A phenylalanine sits in a loop of the target, with a tyrosine, an arginine and several acidic residues close by in sequence. The target is the Cupin 2 conserved barrel domain protein from Desulfocurvibacter africanus, and the binder is an antibody Fv. Every structure and outcome here is predicted, and none comes from measurement.

Target sequence: MSESQEKASSRPGPSRKIVVLEDSFRVTEMTLPPGGEVRPHRHTWMTDVFYGLAGELLLKVEGQEAFRLACGASAEVRPGLLHGARNVGADEGRFLLVQHGGRYDFVEPSEDMAE

Starting binder: VH: QVQLKQSDAELVKPGASVKISCKASGYTFTGHYMHWVKQKPEQGLDWIGYISFKYGTAKYNEKFKDKVTLTADKSSSTASMHLNSLTSEDSAVYFCKRLHGNTYYWGQGTTLTVSS VL: DILMTQSHKFMSTSVGDRVSITCKASQDIDMVLAWYQQKPGRSPKVLIYSASTRQTGVPDRFTGSGSGTDFTLTISNVQSEDLTDYFCQQSYSQNQTFGVGTKLELK

HC and LC mark the binder's heavy and light chains, each numbered sequentially, and unprefixed residues belong to the target. At the start, the LC meets Arg16, Arg26, Arg39 and the stretch from Arg103 to Phe106, both chains touch Glu108, and the HC covers Pro109 to Asp112. Each design is made from the best so far, the incumbent, and compared with it.

Q: Would a design with LC Val32Ile, Ser52Tyr and Gln94His be predicted to bind more weakly than the incumbent, or more strongly?

A: Much more weakly, most likely. In the incumbent, LC Val32 rests against Phe106, LC Ser52 has no lasting contact, and LC Gln94 grazes Ser9 and Arg39. The mutant finds no reliable pose, so there are no new contacts to read, and the loss cannot be assigned to any one mutation.

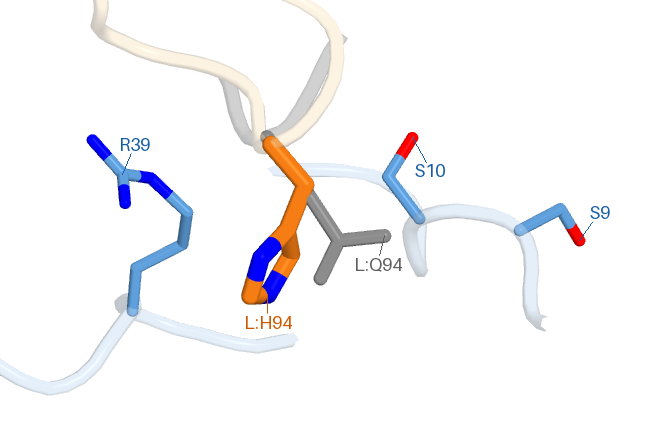
LC Gln94His is shown near Ser9, Ser10 and Arg39, with the old side chain gray, the new one orange and target residues blue. These views use one predicted model apiece and draw its polar contacts as dashes; the description keeps to bonds found in a majority of the models.

Q: Before HC His32Ser, LC Met31Val and LC Ser50Phe go on the order sheet together, do they hurt binding?

A: Yes, predicted binding suffers badly, and the pose becomes uncertain. All three original residues touch the target. HC His32 lies against Glu111 and pairs its backbone with that of Ser110. LC Met31 leans on Tyr104, while LC Ser50 touches Asp105 and hydrogen-bonds to the Phe106 backbone. Shrinking the first two could leave gaps and enlarging the third could crowd the loop, but this design cannot separate those effects.

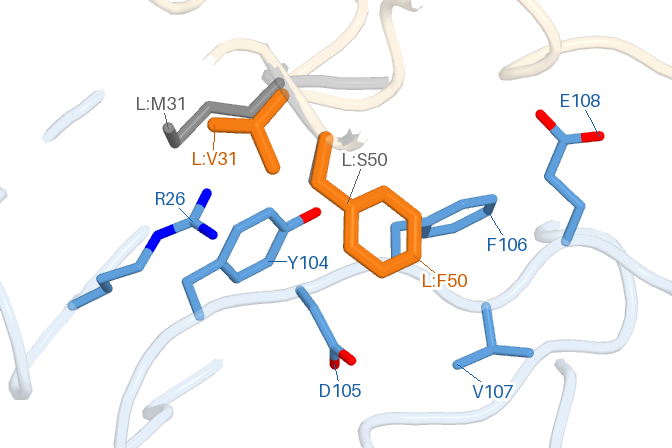
LC Ser50Phe and Met31Val are laid onto the earlier pose beside Tyr104, Asp105 and Phe106.

Q: May I ask whether LC Thr53Leu is bad news for binding?

A: No, the prediction is very good news, and this design becomes the incumbent. In CDR-L2, the threonine touches and hydrogen-bonds to Arg103, whereas leucine settles against Asp105. The HC framework also lets go of Lys7 and Ala8. A nonpolar side chain may fit this edge of the loop better, and an exposed hydrogen bond is often worth little because water competes for it. Still, the contacts do not explain so large a gain.

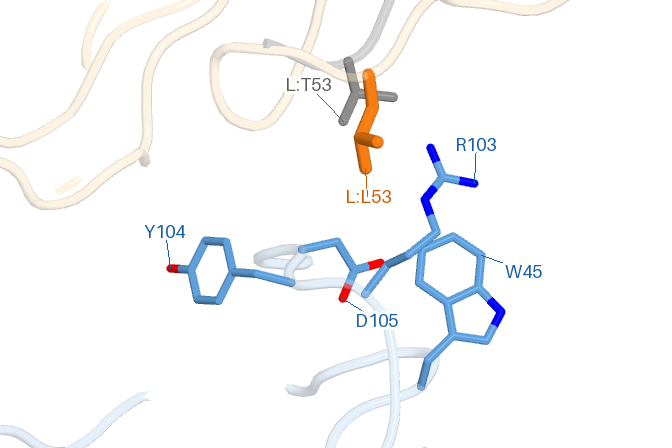
LC Thr53Leu is shown with Trp45, Arg103, Tyr104 and Asp105.

Q: True or false: relative to the incumbent, LC Ser50Lys would favor binding.

A: False; it is predicted to disfavor binding strongly. A positive charge near Asp105 looks attractive, yet the model can no longer place the antibody with confidence. Serine holds its hydroxyl close to the main chain, apparently where it can meet the Phe106 backbone, and the long lysine probably cannot reproduce that geometry.

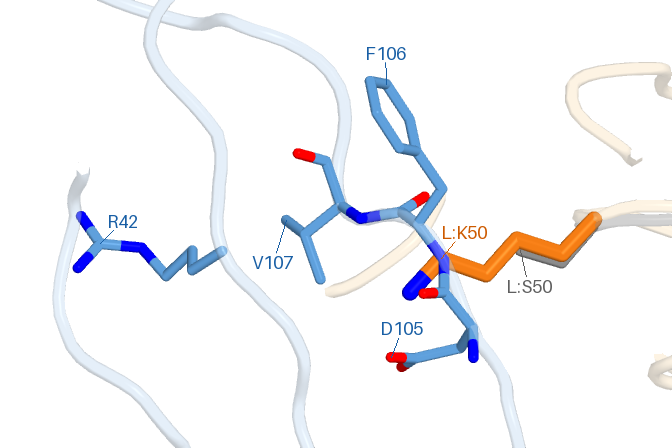
LC Ser50Lys is overlaid on the earlier pose near Asp105, Phe106 and Val107.

Q: Are HC Leu99Pro, LC Asp30Ser and LC Tyr92Leu together likely to strengthen binding?

A: No, they are expected to weaken it greatly. Proline only skims Glu108, which HC Leu99 presses against. LC Ser30 still touches Arg16 and hydrogen-bonds to Arg26, but it lacks the aspartate's salt bridges to these arginines and its hydrogen bond to Tyr104. LC Leu92 keeps the backbone hydrogen bond to Arg39.

The pose shifts, and HC Tyr33 picks up contacts along Pro109 to Glu111, evidently without making up the loss. The missing charge is a plausible cause, though proline could also distort CDR-H3.

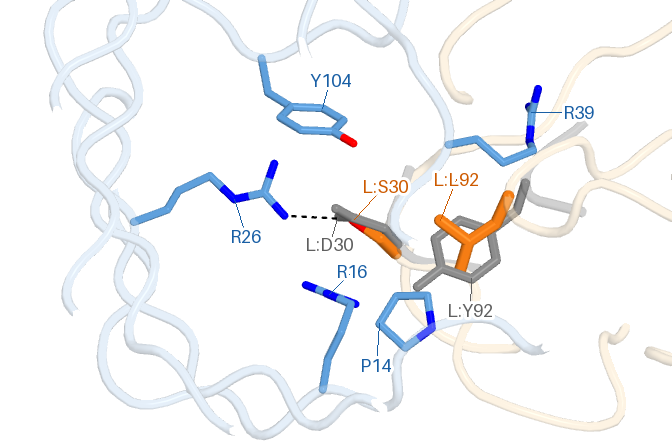
LC Asp30Ser and Tyr92Leu are shown with Pro14, Arg16, Arg26, Arg39 and Tyr104.

Q: With HC Gly31Leu, Tyr55Leu and Asn102Arg, would predicted binding be weaker or stronger?

A: Far weaker, with no dependable pose. The original residues only brush the target: HC Gly31 at Ser110, HC Tyr55 at Asp112, and HC Asn102 at Thr44, Asp105 and Val107. Light contact does not guarantee spare room, so leucine in place of glycine or arginine in place of asparagine might crowd the interface. The culprit remains unknown.

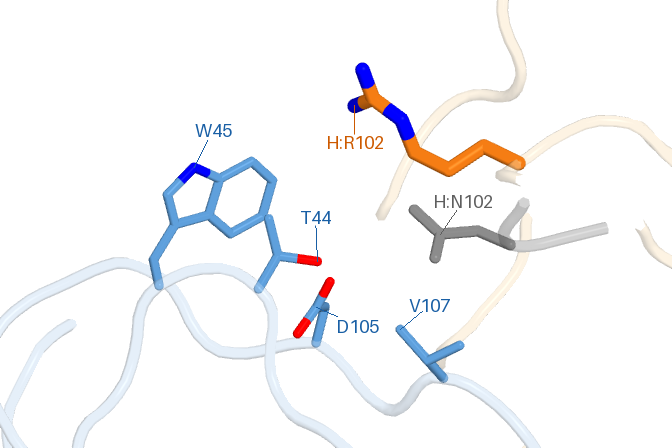
HC Asn102Arg is placed on the earlier pose near Thr44, Trp45, Asp105 and Val107.

Q: Suppose we order HC Tyr33Gln with LC Ser50Ala and Gln94Arg. Does that hurt binding?

A: Yes, severely in the model, which settles on no clear arrangement. HC Tyr33 lies along Ser110 and Glu111 and hydrogen-bonds to Asp112, including its backbone. Glutamine can form hydrogen bonds but lacks the broad ring. Alanine removes the hydroxyl of LC Ser50, and arginine at LC position 94 may bring a like charge toward Arg39. Any of these could contribute.

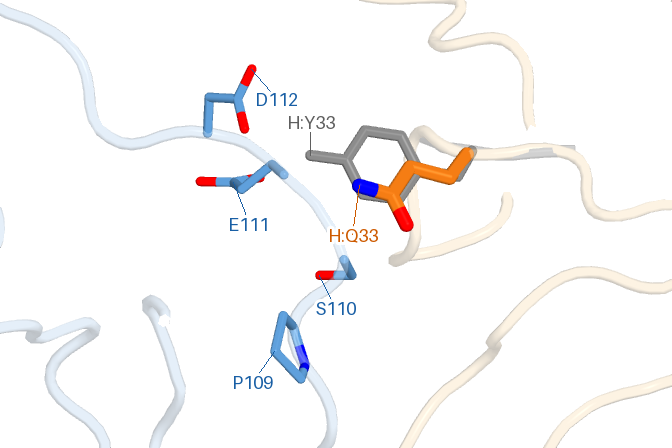
HC Tyr33Gln is superimposed on the earlier pose alongside Pro109, Ser110, Glu111 and Asp112.

Q: Would LC Leu53Trp be bad news for the binder?

A: Yes, the predicted news is very bad. Leucine fits against Asp105, but with tryptophan no trustworthy pose emerges. Since leucine outdoes both threonine and tryptophan, the position seems to suit a nonpolar side chain of moderate size. A rigid indole may simply be too big.

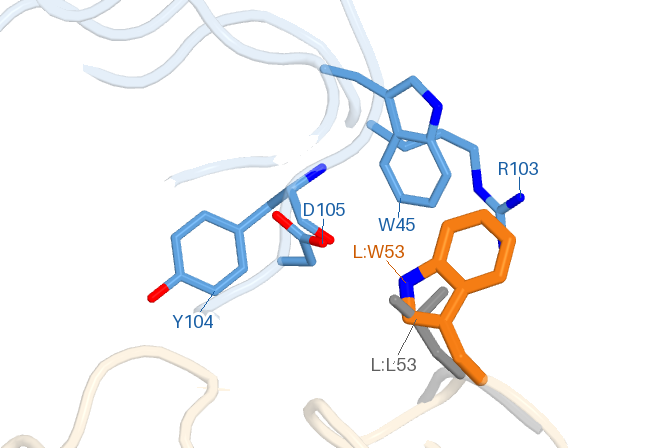
LC Leu53Trp is laid onto the earlier pose among Trp45, Arg103, Tyr104 and Asp105.

Q: True or false: LC Asp30Gly would favor binding over the incumbent.

A: False; computed binding falls sharply, and the pose is in doubt. Glycine has nothing to replace the carboxylate that pairs with Arg16 and Arg26 and hydrogen-bonds to Tyr104, and it may loosen CDR-L1 too. This mutation stands alone, so it shows that the aspartate matters in the model. The earlier serine design is consistent with a need for negative charge here.

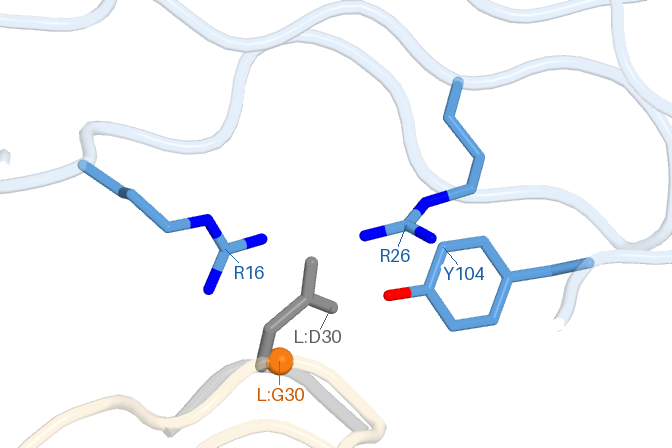
LC Asp30Gly is overlaid on the earlier pose facing Arg16, Arg26 and Tyr104.

Q: Is HC Tyr55Lys likely to strengthen binding?

A: Yes, a clear gain is predicted, and this design becomes the incumbent. The tyrosine in CDR-H2 hardly reaches Asp112, whereas lysine lies against it and forms a salt bridge. A flexible, positive side chain plausibly suits this acidic stretch near the end of the target. Elsewhere, LC Leu53 gains contact with Trp45, which may also help.

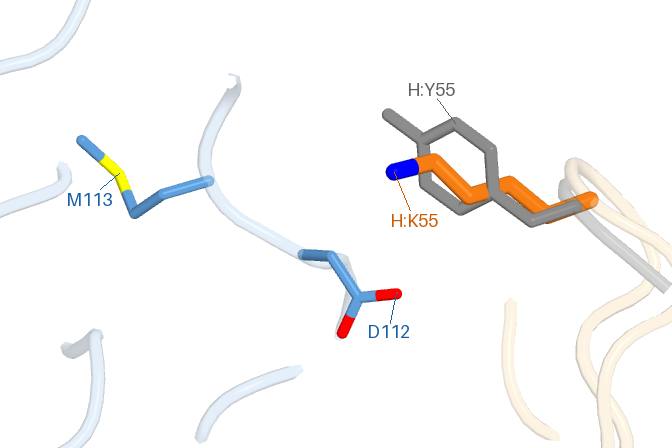
HC Tyr55Lys is shown beside Asp112 and Met113.

Q: Would the LC Tyr92Phe design be expected to bind more weakly than the incumbent, or more strongly?

A: Probably neither; the two are roughly equal, and the incumbent stays. This CDR-L3 residue hydrogen-bonds to Arg39 through its backbone, which survives removal of the hydroxyl. LC Gln96 gains a hydrogen bond to Glu108 while HC His32 loses one to Glu111, changes that may offset each other.

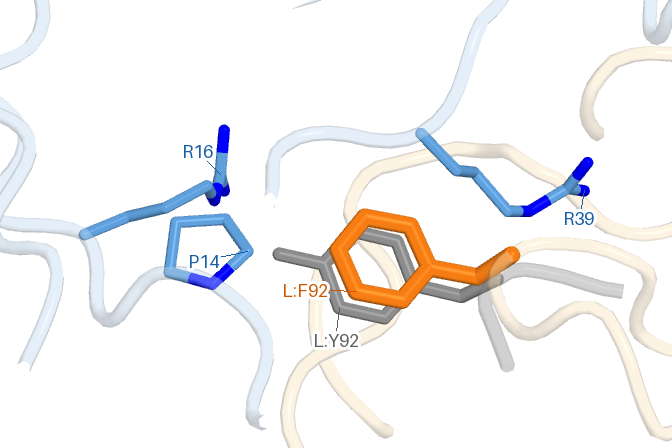
LC Tyr92Phe is shown with Pro14, Arg16 and Arg39.

Q: If LC Ser50His goes on the order sheet, does binding suffer?

A: Yes, the predicted loss is large, and no convincing pose remains. Histidine can donate and accept hydrogen bonds, but its ring is much bulkier than serine and holds its polar atoms farther out. Like lysine, it probably cannot match the close approach to Asp105 and the Phe106 backbone.

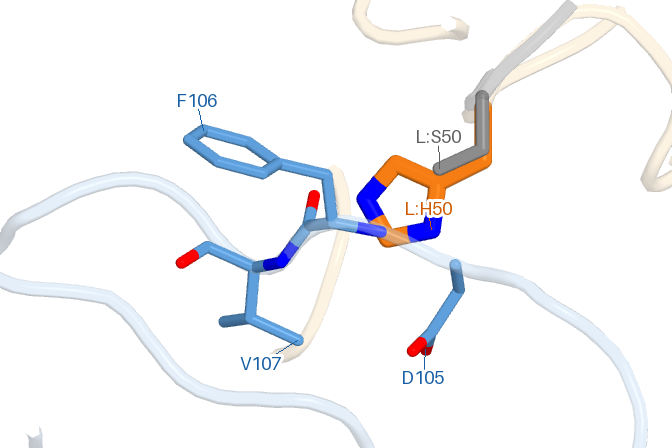
LC Ser50His is placed on the earlier pose next to Asp105, Phe106 and Val107.

Q: May I ask whether combining LC Val32Ile, Ser52Tyr and Tyr92Phe is bad news for binding?

A: No, the prediction is good news, a clear improvement, and all three mutations enter the incumbent. LC Ile32 keeps the contact with Phe106. LC Tyr52 reaches the Tyr104 backbone with a hydrogen bond, where serine made no lasting contact. LC Phe92 keeps the backbone bond to Arg39 and lies against Pro14, while LC Asp30 loses its hydrogen bond to Tyr104.

LC Tyr92Phe is neutral alone, which suggests that the gain involves the other two, though neither is isolated. That pair also appears in the first design, casting suspicion on LC Gln94His there, but the background has changed since then.

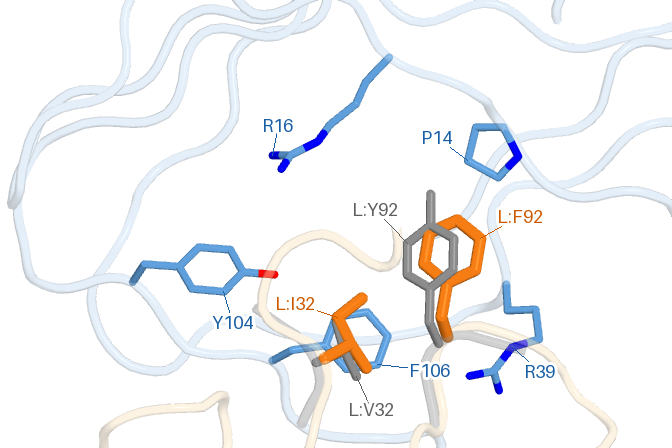
LC Tyr92Phe and Val32Ile are shown with Pro14, Arg39, Tyr104 and Phe106.

Q: True or false: compared with the incumbent, LC Ser50Gly would favor binding.

A: False; the model strongly disfavors it and yields no secure pose. Glycine cannot crowd Asp105 or Phe106, so bulk alone does not explain the results at this position. Every replacement tried lacks serine's short, hydroxyl-bearing side chain, and the simplest inference is that both its size and its hydrogen bond to the Phe106 backbone matter.

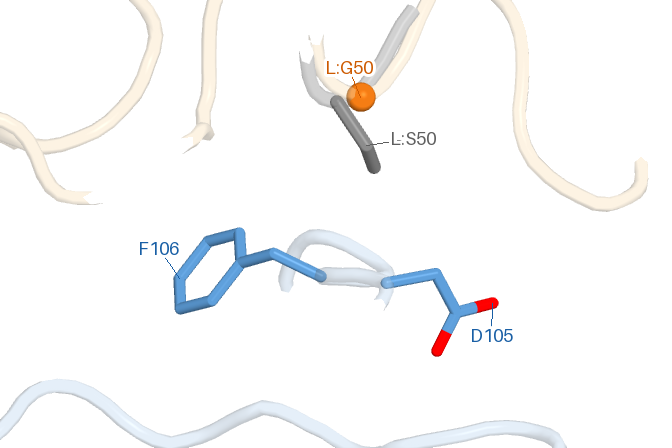
LC Ser50Gly is superimposed on the earlier pose beside Asp105 and Phe106.

Q: Is LC Ser93Phe likely to strengthen binding?

A: No, it is predicted to weaken binding, clearly though not drastically, and the incumbent stays. Phenylalanine grazes Arg39 just as serine does, so the ring earns no firm contact. LC Asp30 regains its hydrogen bond to Tyr104, but LC Asp28 leaves Arg16. The ring may disturb the neighbouring CDR-L1, although the contacts do not settle the cause.

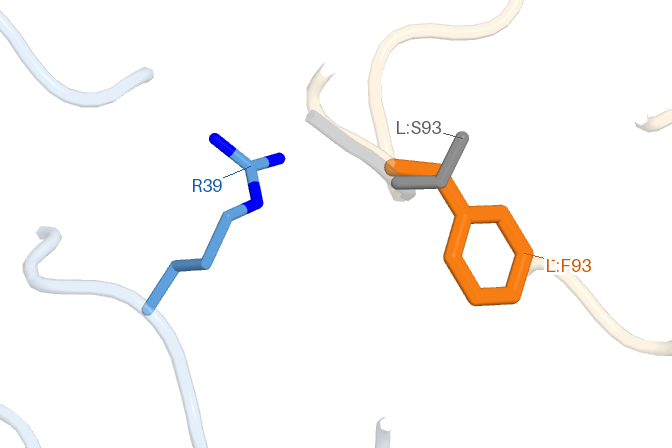
LC Ser93Phe is shown near Arg39.

The best design overall carries HC Tyr55Lys with LC Val32Ile, Ser52Tyr, Thr53Leu and Tyr92Phe. It is predicted to bind far better than the starting antibody, and its interface is modelled with confidence.

Final binder: VH: QVQLKQSDAELVKPGASVKISCKASGYTFTGHYMHWVKQKPEQGLDWIGYISFKKGTAKYNEKFKDKVTLTADKSSSTASMHLNSLTSEDSAVYFCKRLHGNTYYWGQGTTLTVSS VL: DILMTQSHKFMSTSVGDRVSITCKASQDIDMILAWYQQKPGRSPKVLIYSAYLRQTGVPDRFTGSGSGTDFTLTISNVQSEDLTDYFCQQSFSQNQTFGVGTKLELK

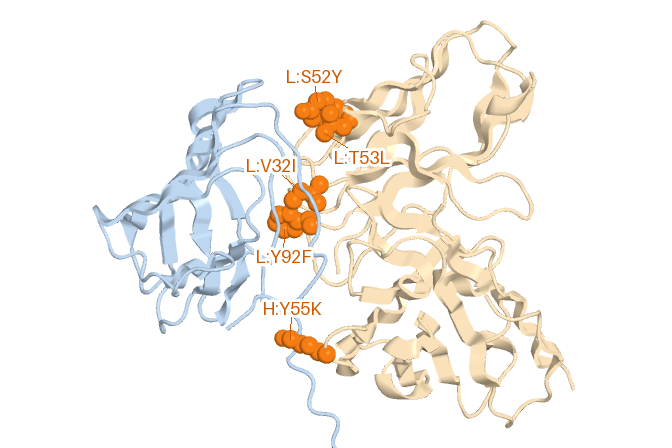
The whole final complex shows the target in pale blue, the binder in pale orange and the side chains that differ from the start as orange spheres.

Around the loop that holds Phe106, the predictions favor a close fit: serine at LC 50 for the backbone hydrogen bond, and leucine at LC 53 against Trp45 and Asp105. Nonpolar LC Met31 and Ile32 cover Tyr104 and Phe106. LC Tyr52 reaches the Tyr104 backbone, though its benefit, like that of LC Ile32, appears only in combination.

On either side, they favor complementary charge. LC Asp28 and Asp30 face Arg16, with the latter also reaching Arg26. HC Lys54 pairs with Glu111, and HC Lys55 lies against Asp112, although its salt bridge is absent from the final model. HC Tyr33 spans Pro109 to Asp112, HC Tyr104 and LC Ser91 hold Glu108, and either tyrosine or phenylalanine serves at LC 92.

The predictions argue against replacing LC Ser50, stripping the side chain from LC Asp30, or placing tryptophan at LC 53 or phenylalanine at LC 93.